The target is an RNA 2',3'-cyclic phosphodiesterase from Pseudomonadota. The site in question is a patch of strands and neighboring loops, where exposed aromatic side chains lie among arginines and glutamates.

The target sequence is: MTRQGAAPAPDRQRVFFALWPEARVADALHASARRIHARTGGRLMRRDSLHLTLAFLGEQTAERVGVLQNLAASVQGEVFELDLSRAGAWQRGRIVWGGPEVMPPALAALAERLADALRAQGFEVERRPFAAHVTLVRNGLQPPPHDIEPVVHWHVGDFALMRSNPGAEAARYEVIGRWPLSPPAVKALSEGETAG

The binder is a helical miniprotein of 79 residues, which starts as: QYPFELAGLSGELAQKFFQLLSEFPDDREAYILARQYLKKAKAEAGDDAKKIVALFKKYMKKYAKEEDLDFSDPLKYLD

In silico complex, binder last:
């Protein structure tokens, strides 16, 4: 393996595919997380940990991480707008999240294609339906508001493979691969306008 | 019925792990890691049920510490 300034790869790596926000989106998400946290209590997620998980792979050998990087290059998806407008809580506030009111079809398709590619290479993947969310607060003590105000607008043009590294107080996340998405198909838009 | 692989476990131990895994329906990351750690513990401990449980708890507690999580309630199913 040839590395060009990358951090050493540990023998076992905890990895996941995600939408990883650019600075402007991370700032907006974190501002919303702070407002929600003021309502809910609990532990506010760090700005540098905010993301939307596409597929969690857990612990993998360095060899299997290489397989993930190669398969990701062949996964096709379309760019999309993601509007994070809703907040909710799961497991009695253990997870306080933000998410879209309506799942973008391109996001659903990307998550499905990625899951299919992962299964084809023998990876264990979540079998329950994809649930698009960004964790904002853990261990909330009160329910969040139903809406994120202002809405966080996120233009999604790529997806990433992340590695979770141990840190002093909590894990730190590192991008170990990125793959672009493609412009959406024009014909699908024309057919929708005509039917309408 | 078990819709998921339980690392070849059977009997009371398999039921305990099934109950534990049911506690992660919304925490998809913990669910995936729990399955991986069970397979790892089984591979290391063979058919030694006490060692399987001890190794699994060790791995889950380390993950919980790294991610600032608490799995105390679901881990009680293995007592």
């Amino acid at each position: 393996m040839t590395r060009q300034g990358a951090a050493p790869a540990p023998d076992r790596q905890r990895v996941f595919f995600a939408l990883w926000p650019e600075a402007r989106v991370a700032d907006a998400l974190h501002a919303s997380a702070r407002r929600i946290h003021a309502r809910t209590g609990g532990r506010l997620m760090r700005r540098d940990s905010l993301h939307l998980t596409l597929a969690f792979l857990g612990e993998q050998t360095a060899e299997r991480v290489g397989v993930l990087q190669n398969l990701a290059a062949s996964v096709q998806g379309e760019v999309f707008e993601l509007d994070l407008s809703r907040a909710g809580a799961w497991q009695r506030g253990r997870i306080v999240w933000g998410g879209p009111e309506v799942m973008p079809p391109a996001l659903a398709a990307l998550a499905e294609r990625l899951a299919d590619a992962l299964r084809a290479q023998g990876f264990e993947v979540e079998r329950r339906p994809f649930a698009a969310h960004v964790t904002l607060v853990r261990n909330g003590l009160q329910p969040p508001p139903h809406d994120i105000e202002p809405v966080v607008h996120w233009h999604v043009g790529d997806f990433a493979l992340m590695r979770s590294n141990p840190g002093a107080e909590a894990a730190r996340y590192e991008v170990i691969g990125r793959w672009p998405l493609s412009p959406p198909a024009v014909k699908a838009l024309s057919e929708g306008e005509t039917a309408g | 019925q078990y819709p998921f692989e339980l690392a070849g476990l059977s009997g009371e131990l398999a039921q305990k792990f099934f109950q534990l895994l049911s506690e992660f329906p919304d925490d998809r990351e913990a669910y995936i890691l729990a399955r991986q750690y069970l397979k790892k513990a089984k591979a290391e401990a063979g058919d030694d049920a006490k060692k399987i449980v001890a190794l699994f708890k060790k791995y889950m507690k380390k993950y919980a510490k790294e991610e600032d999580l608490d799995f105390s309630d679901p881990l009680k199913y293995l007592d």

At the outset, the binder's second helix lies across target F56, G58 and E59. An acidic stretch at the end of its third helix faces target R14 and R43. Every structure and outcome here is computed, and none has been measured.

## Mutant 1: the second helix

I32V+Y37E is expected to hurt, so the starting design stays. The binder's V32 still rests on target F56, but replacing Y37 removes hydrogen bonds to target R14 and E59. It also puts a negative charge beside E59, which makes Y37E the likelier culprit.

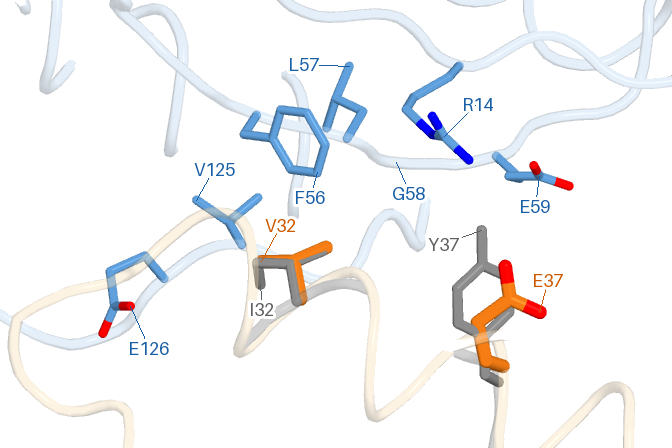
I32V+Y37E near target R14, F56 and E59, with old side chains in gray, new ones in orange and target residues in blue. Each close-up shows one of several predicted models, with close polar atoms joined by dashes; the text counts only contacts that most of the models share.

## Mutant 2: positions 66 and 71

With E66F+F71D, predicted binding drops sharply, and no reliable bound arrangement emerges. The binder's E66 had formed a salt bridge with target R14, which phenylalanine cannot do. F71 had no stable target contact, though a charge there might disturb the binder itself.

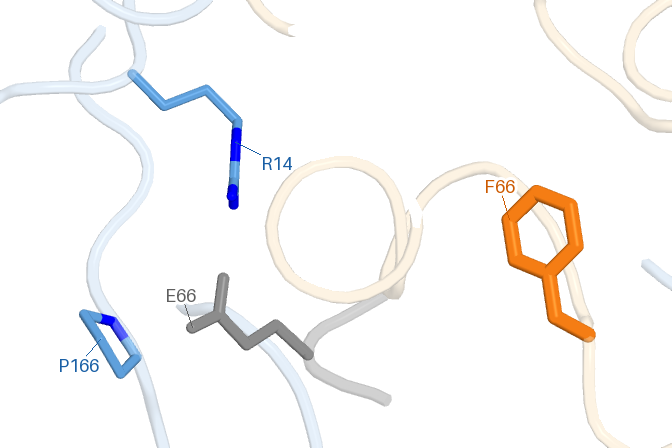
E66F laid onto the earlier design's pose, beside target R14 and P166.

## Mutant 3: positions 23 and 67

The predicted effect of E23L+E67D is negative. Binder position 23 has little contact to lose. E67, however, pairs with target R14 and hydrogen-bonds to target R43, S164 and Y173. Aspartate keeps only the R14 bridge, probably because it is one carbon shorter.

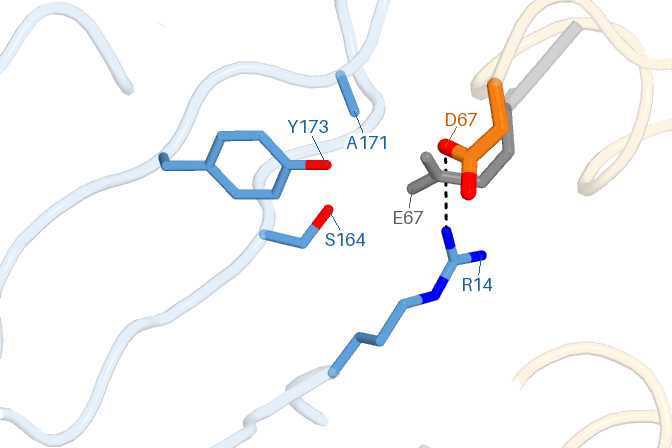
E67D with target R14, S164 and Y173.

## Mutant 4: across the interface

F24K+E29M+E66M+D68P is expected to hurt badly, and the binder can no longer be placed with confidence. The edits remove the side chains that hydrogen-bonded to target T53 and paired with target R14 and R43, while proline constrains a binder loop. The blame cannot be assigned to any one edit.

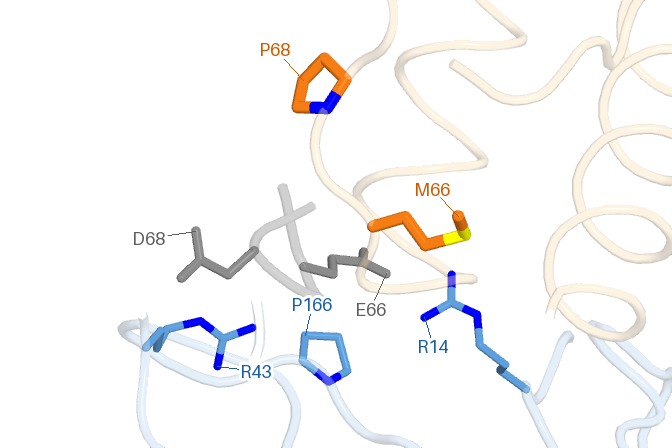
E66M+D68P laid onto the earlier design's pose, near target R14 and R43.

## Mutant 5: beside the target's F56

Computed binding goes down with E29R+I32Q. Both binder positions still touch target F56, and R29 adds hydrogen bonds to target H51 and Y173. Polar glutamine may suit the aromatic ring less well than isoleucine, and arginine may be unwelcome in so basic a site. Binder K39 also loses its bridge to target E124.

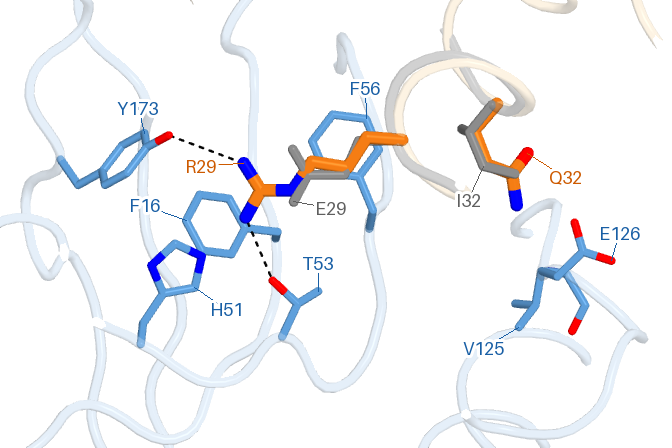
E29R+I32Q among target H51, T53, F56 and Y173.

## Mutant 6: loop positions 25 and 71

P25R+F71L improves predicted binding and becomes the best design so far. The binder's R25 keeps the backbone hydrogen bond to target R128, though it brings like charges together, and L71 only grazes target R94. The contacts do not explain the gain. Binder K39 loses its bridge here too, so that bridge seems dispensable.

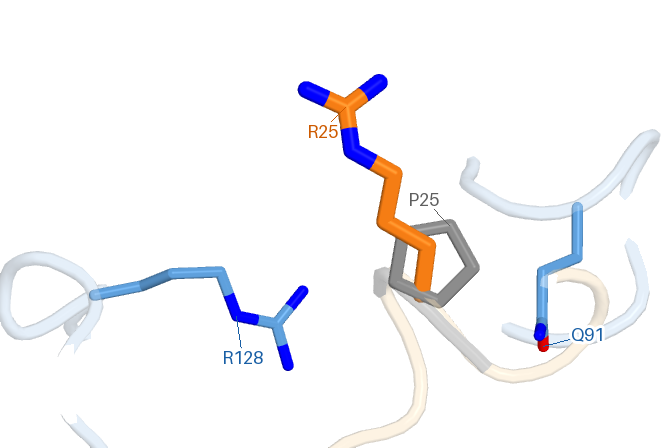
P25R beside target Q91 and R128.

## Mutant 7: after the third helix

D68G+L69I leaves predicted binding essentially unchanged and is not kept. The binder's G68 gives up the packing and salt bridge with target R43 but retains the backbone hydrogen bond. I69 rests on target R138 as leucine did. The charge at 68 appears less important than its salt bridge would suggest.

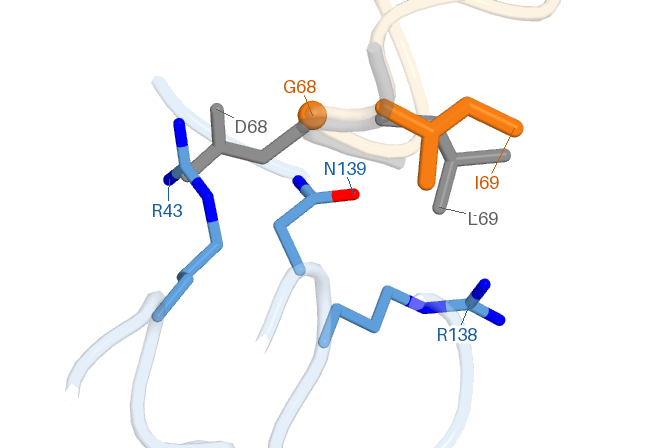
D68G+L69I with target R43, R138 and N139.

## Mutant 8: the rim

F24L+D70F makes little difference to computed binding, so the best design so far stands. Before and after, binder position 24 only brushes target Q91, and position 70 only brushes target R94. Binder D26 shifts from target W90 toward Q91 and R128. Hydrophobic side chains probably add little where they bury so little surface.

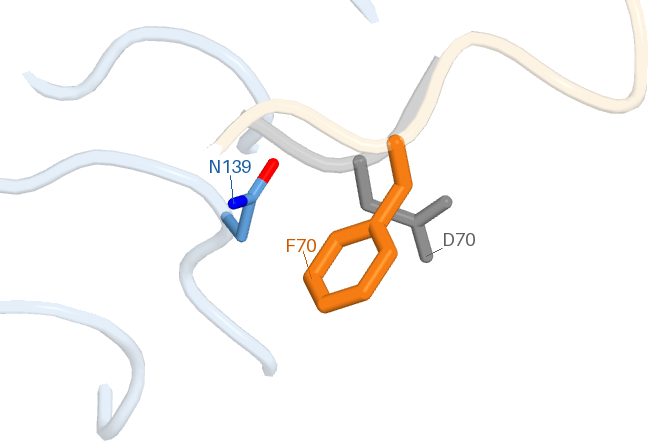
D70F near target N139.

## Mutant 9: moving a charge

For L33E+E67I, the predicted effect is strongly negative. The binder's E33 gains a bridge to target R14, but places a carboxylate against target F56 and loses touch with G58. I67 forfeits the links to target R14, S164 and Y173, and binder L69 leaves target R138. A new salt bridge seems poor compensation for disrupting both regions.

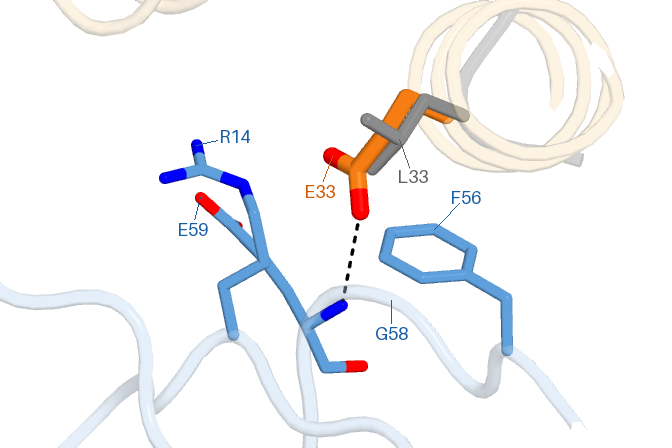
L33E among target R14, F56, G58 and E59.

## Mutant 10: positions 66 and 70

Predicted binding is reduced by E66A+D70N. The binder's A66 keeps the backbone hydrogen bond to target A171 but cannot pair with R14. Its neighbor E67 also loses hold of target R14 and S164, while position 70 remains marginal. This suggests that the adjacent glutamates work as a unit.

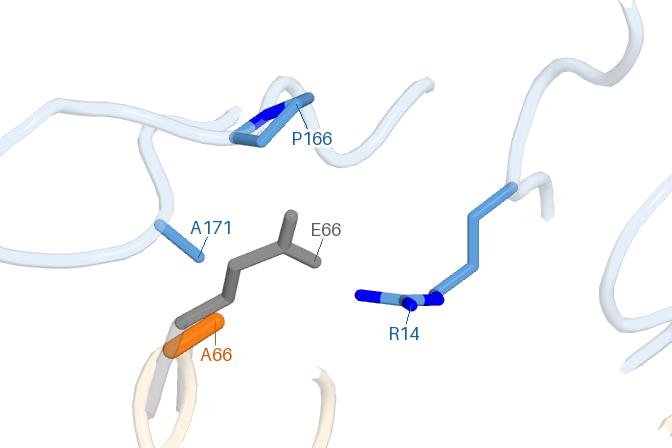
E66A beside target R14, P166 and A171.

## Mutant 11: aromatics and a methionine

E23F+D26Y+L33M+Y63F is expected to help, and it replaces the best design so far. The binder's F23 now lies against target Q91 and R94, and Y26 adds Q91 to its contact with target W90. Flexible M33 extends beyond target F56 and G58 to R14 and E59, while F63 settles against R14.

Arginine's long, flat side chain offers a good surface for nonpolar packing. Broader coverage plausibly explains the gain, although no edit can be credited alone.

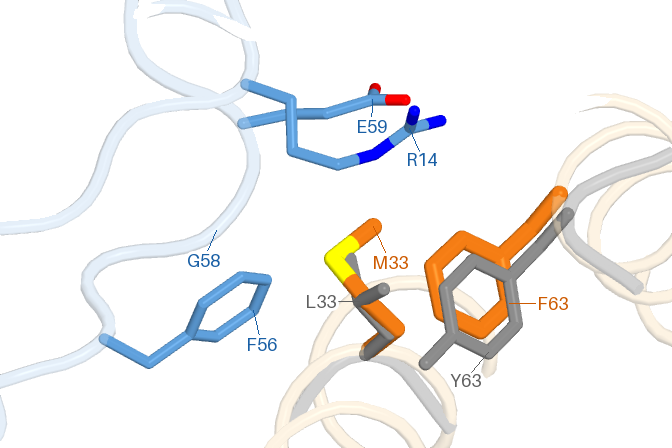
L33M+Y63F with target R14, F56, G58 and E59.

## Mutant 12: positions 26, 28, 33 and 68

With Y26D+R28F+M33E+D68N, computed binding falls steeply and no convincing complex forms. The binder loses the ring that met target W90, the arginine that lay along target E126 and R128, and the methionine over F56. Since position 68 tolerated glycine, D68N is a weaker suspect. Glutamate at 33 has again accompanied a large predicted loss.

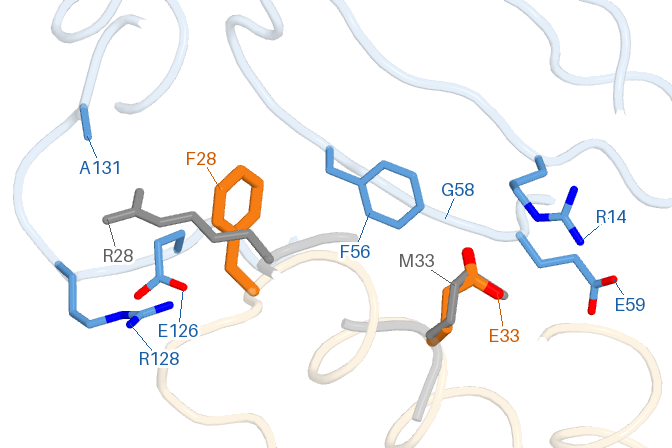
R28F+M33E near target R14, F56, E59, E126 and R128.

## Mutant 13: the N-terminus and position 66

Q1H+E66Y has a negative predicted effect. Binder position 1 makes no lasting contact either way. Y66 packs against target R14, N165, P166 and A171 and hydrogen-bonds to the nearby target backbone, but the salt bridge is gone and binder L69 slips off target R138. Charge appears to matter more here than extra contact.

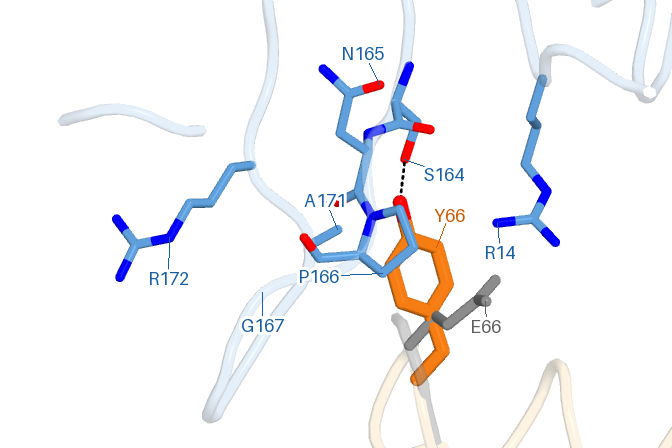
E66Y among target R14, S164, N165, P166 and A171.

## Mutant 14: the acidic stretch

E67D+D70N greatly reduces predicted binding. The binder's D67 again keeps the bridge to target R14 while missing S164 and Y173. N70 loses a backbone hydrogen bond that D70 now makes to target R94, and binder L69 leaves target R138. Both mutants with E67D point to a need for glutamate's reach, though D70N may contribute.

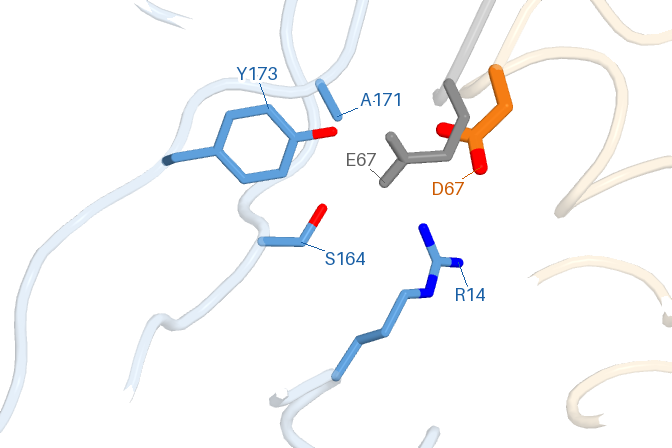
E67D beside target R14, S164, A171 and Y173.

## Mutant 15: the second helix and its preceding loop

Y26L+D27T+M33I+Y37W sends computed binding far down. The binder's L26 no longer meets target W90, and T27 gives up target I95 and the bridge to R138. Branched I33 loses target R14 and F56, while W37 touches target E59 without tyrosine's hydrogen bonds. New salt bridges from binder R25 and E29 suggest a shifted fit that fails to offset these losses.

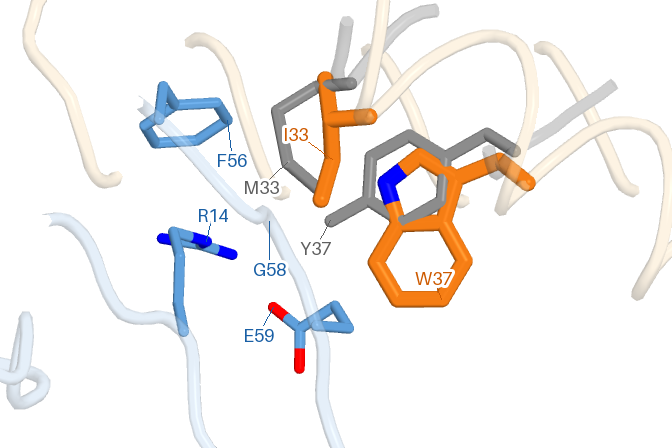
M33I+Y37W with target R14, F56, G58 and E59.

## Mutant 16: positions 23 and 35

F23E+R35S is expected to hurt. The binder's E23 keeps the backbone hydrogen bond to target Q91 but loses the ring's packing on Q91 and R94. S35 offers target E124 a hydrogen bond in place of a salt bridge, although binder K39 pairs with it again. Either edit could account for the decline.

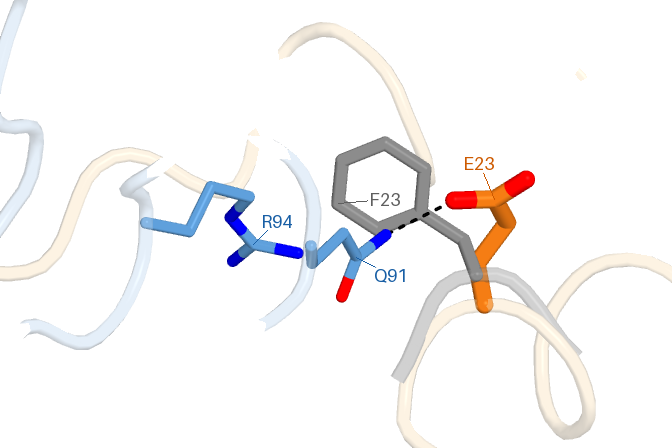
F23E beside target Q91 and R94.

## Mutant 17: positions 4 and 32

The predicted effect of F4K+I32V is positive, and both edits are kept. The binder's F4 had no consistent contact by this stage, whereas K4 forms a salt bridge with target E124. V32 stays on target F56, and binder Y31 and R35 engage target E126 as binder R28 leaves it. Better charge pairing is a plausible cause. Valine's presence here also supports Y37E as the problem in the first mutant.

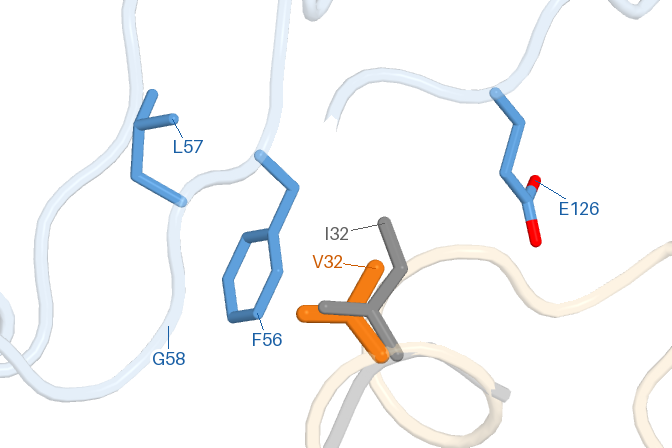
I32V near target F56, L57, G58 and E126.

## What this target wants

The best design overall is mutant 17, which carries F4K+E23F+P25R+D26Y+I32V+L33M+Y63F+F71L. Its predicted binding is far better than that of the starting design, and its interface is modelled with confidence.

The final sequence is: QYPKELAGLSGELAQKFFQLLSFFRYDREAYVMARQYLKKAKAEAGDDAKKIVALFKKYMKKFAKEEDLDLSDPLKYLD

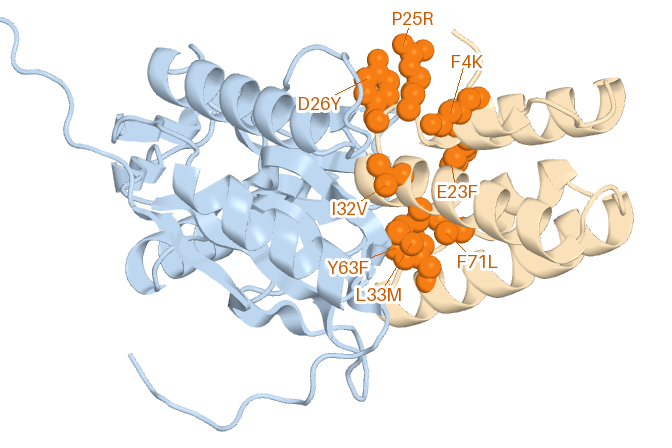
The final complex, with the target in pale blue, the binder in pale orange and side chains that differ from the start as orange spheres.

The predictions favor a nonpolar center on the binder's second helix, with valine or isoleucine at 32 and methionine at 33 covering target F56 and its neighbors. Alongside them, binder Y37 supplies hydrogen bonds to target R14 and E59. Binder Q36 bonds to the target backbone, though it was never varied.

Around target R14, they favor glutamate at both binder positions 66 and 67, the latter long enough to reach target S164 and Y173. The best design also puts aromatic rings at 23, 26 and 63 against target R94, W90 and R14, respectively. Its D27 and L69 meet target R138, while its K4 and R35 face the acidic patch at target E124 and E126. These choices were assessed in combination, so their individual value is uncertain.

The predictions argue against removing the charge at binder position 66, shortening or neutralizing 67, and placing an acid at 33 or 37. Binder positions 24 and 68 look more forgiving. Above all, they favor matching each side chain's charge and reach to its partner, since several mutants gain contacts and still lose predicted binding.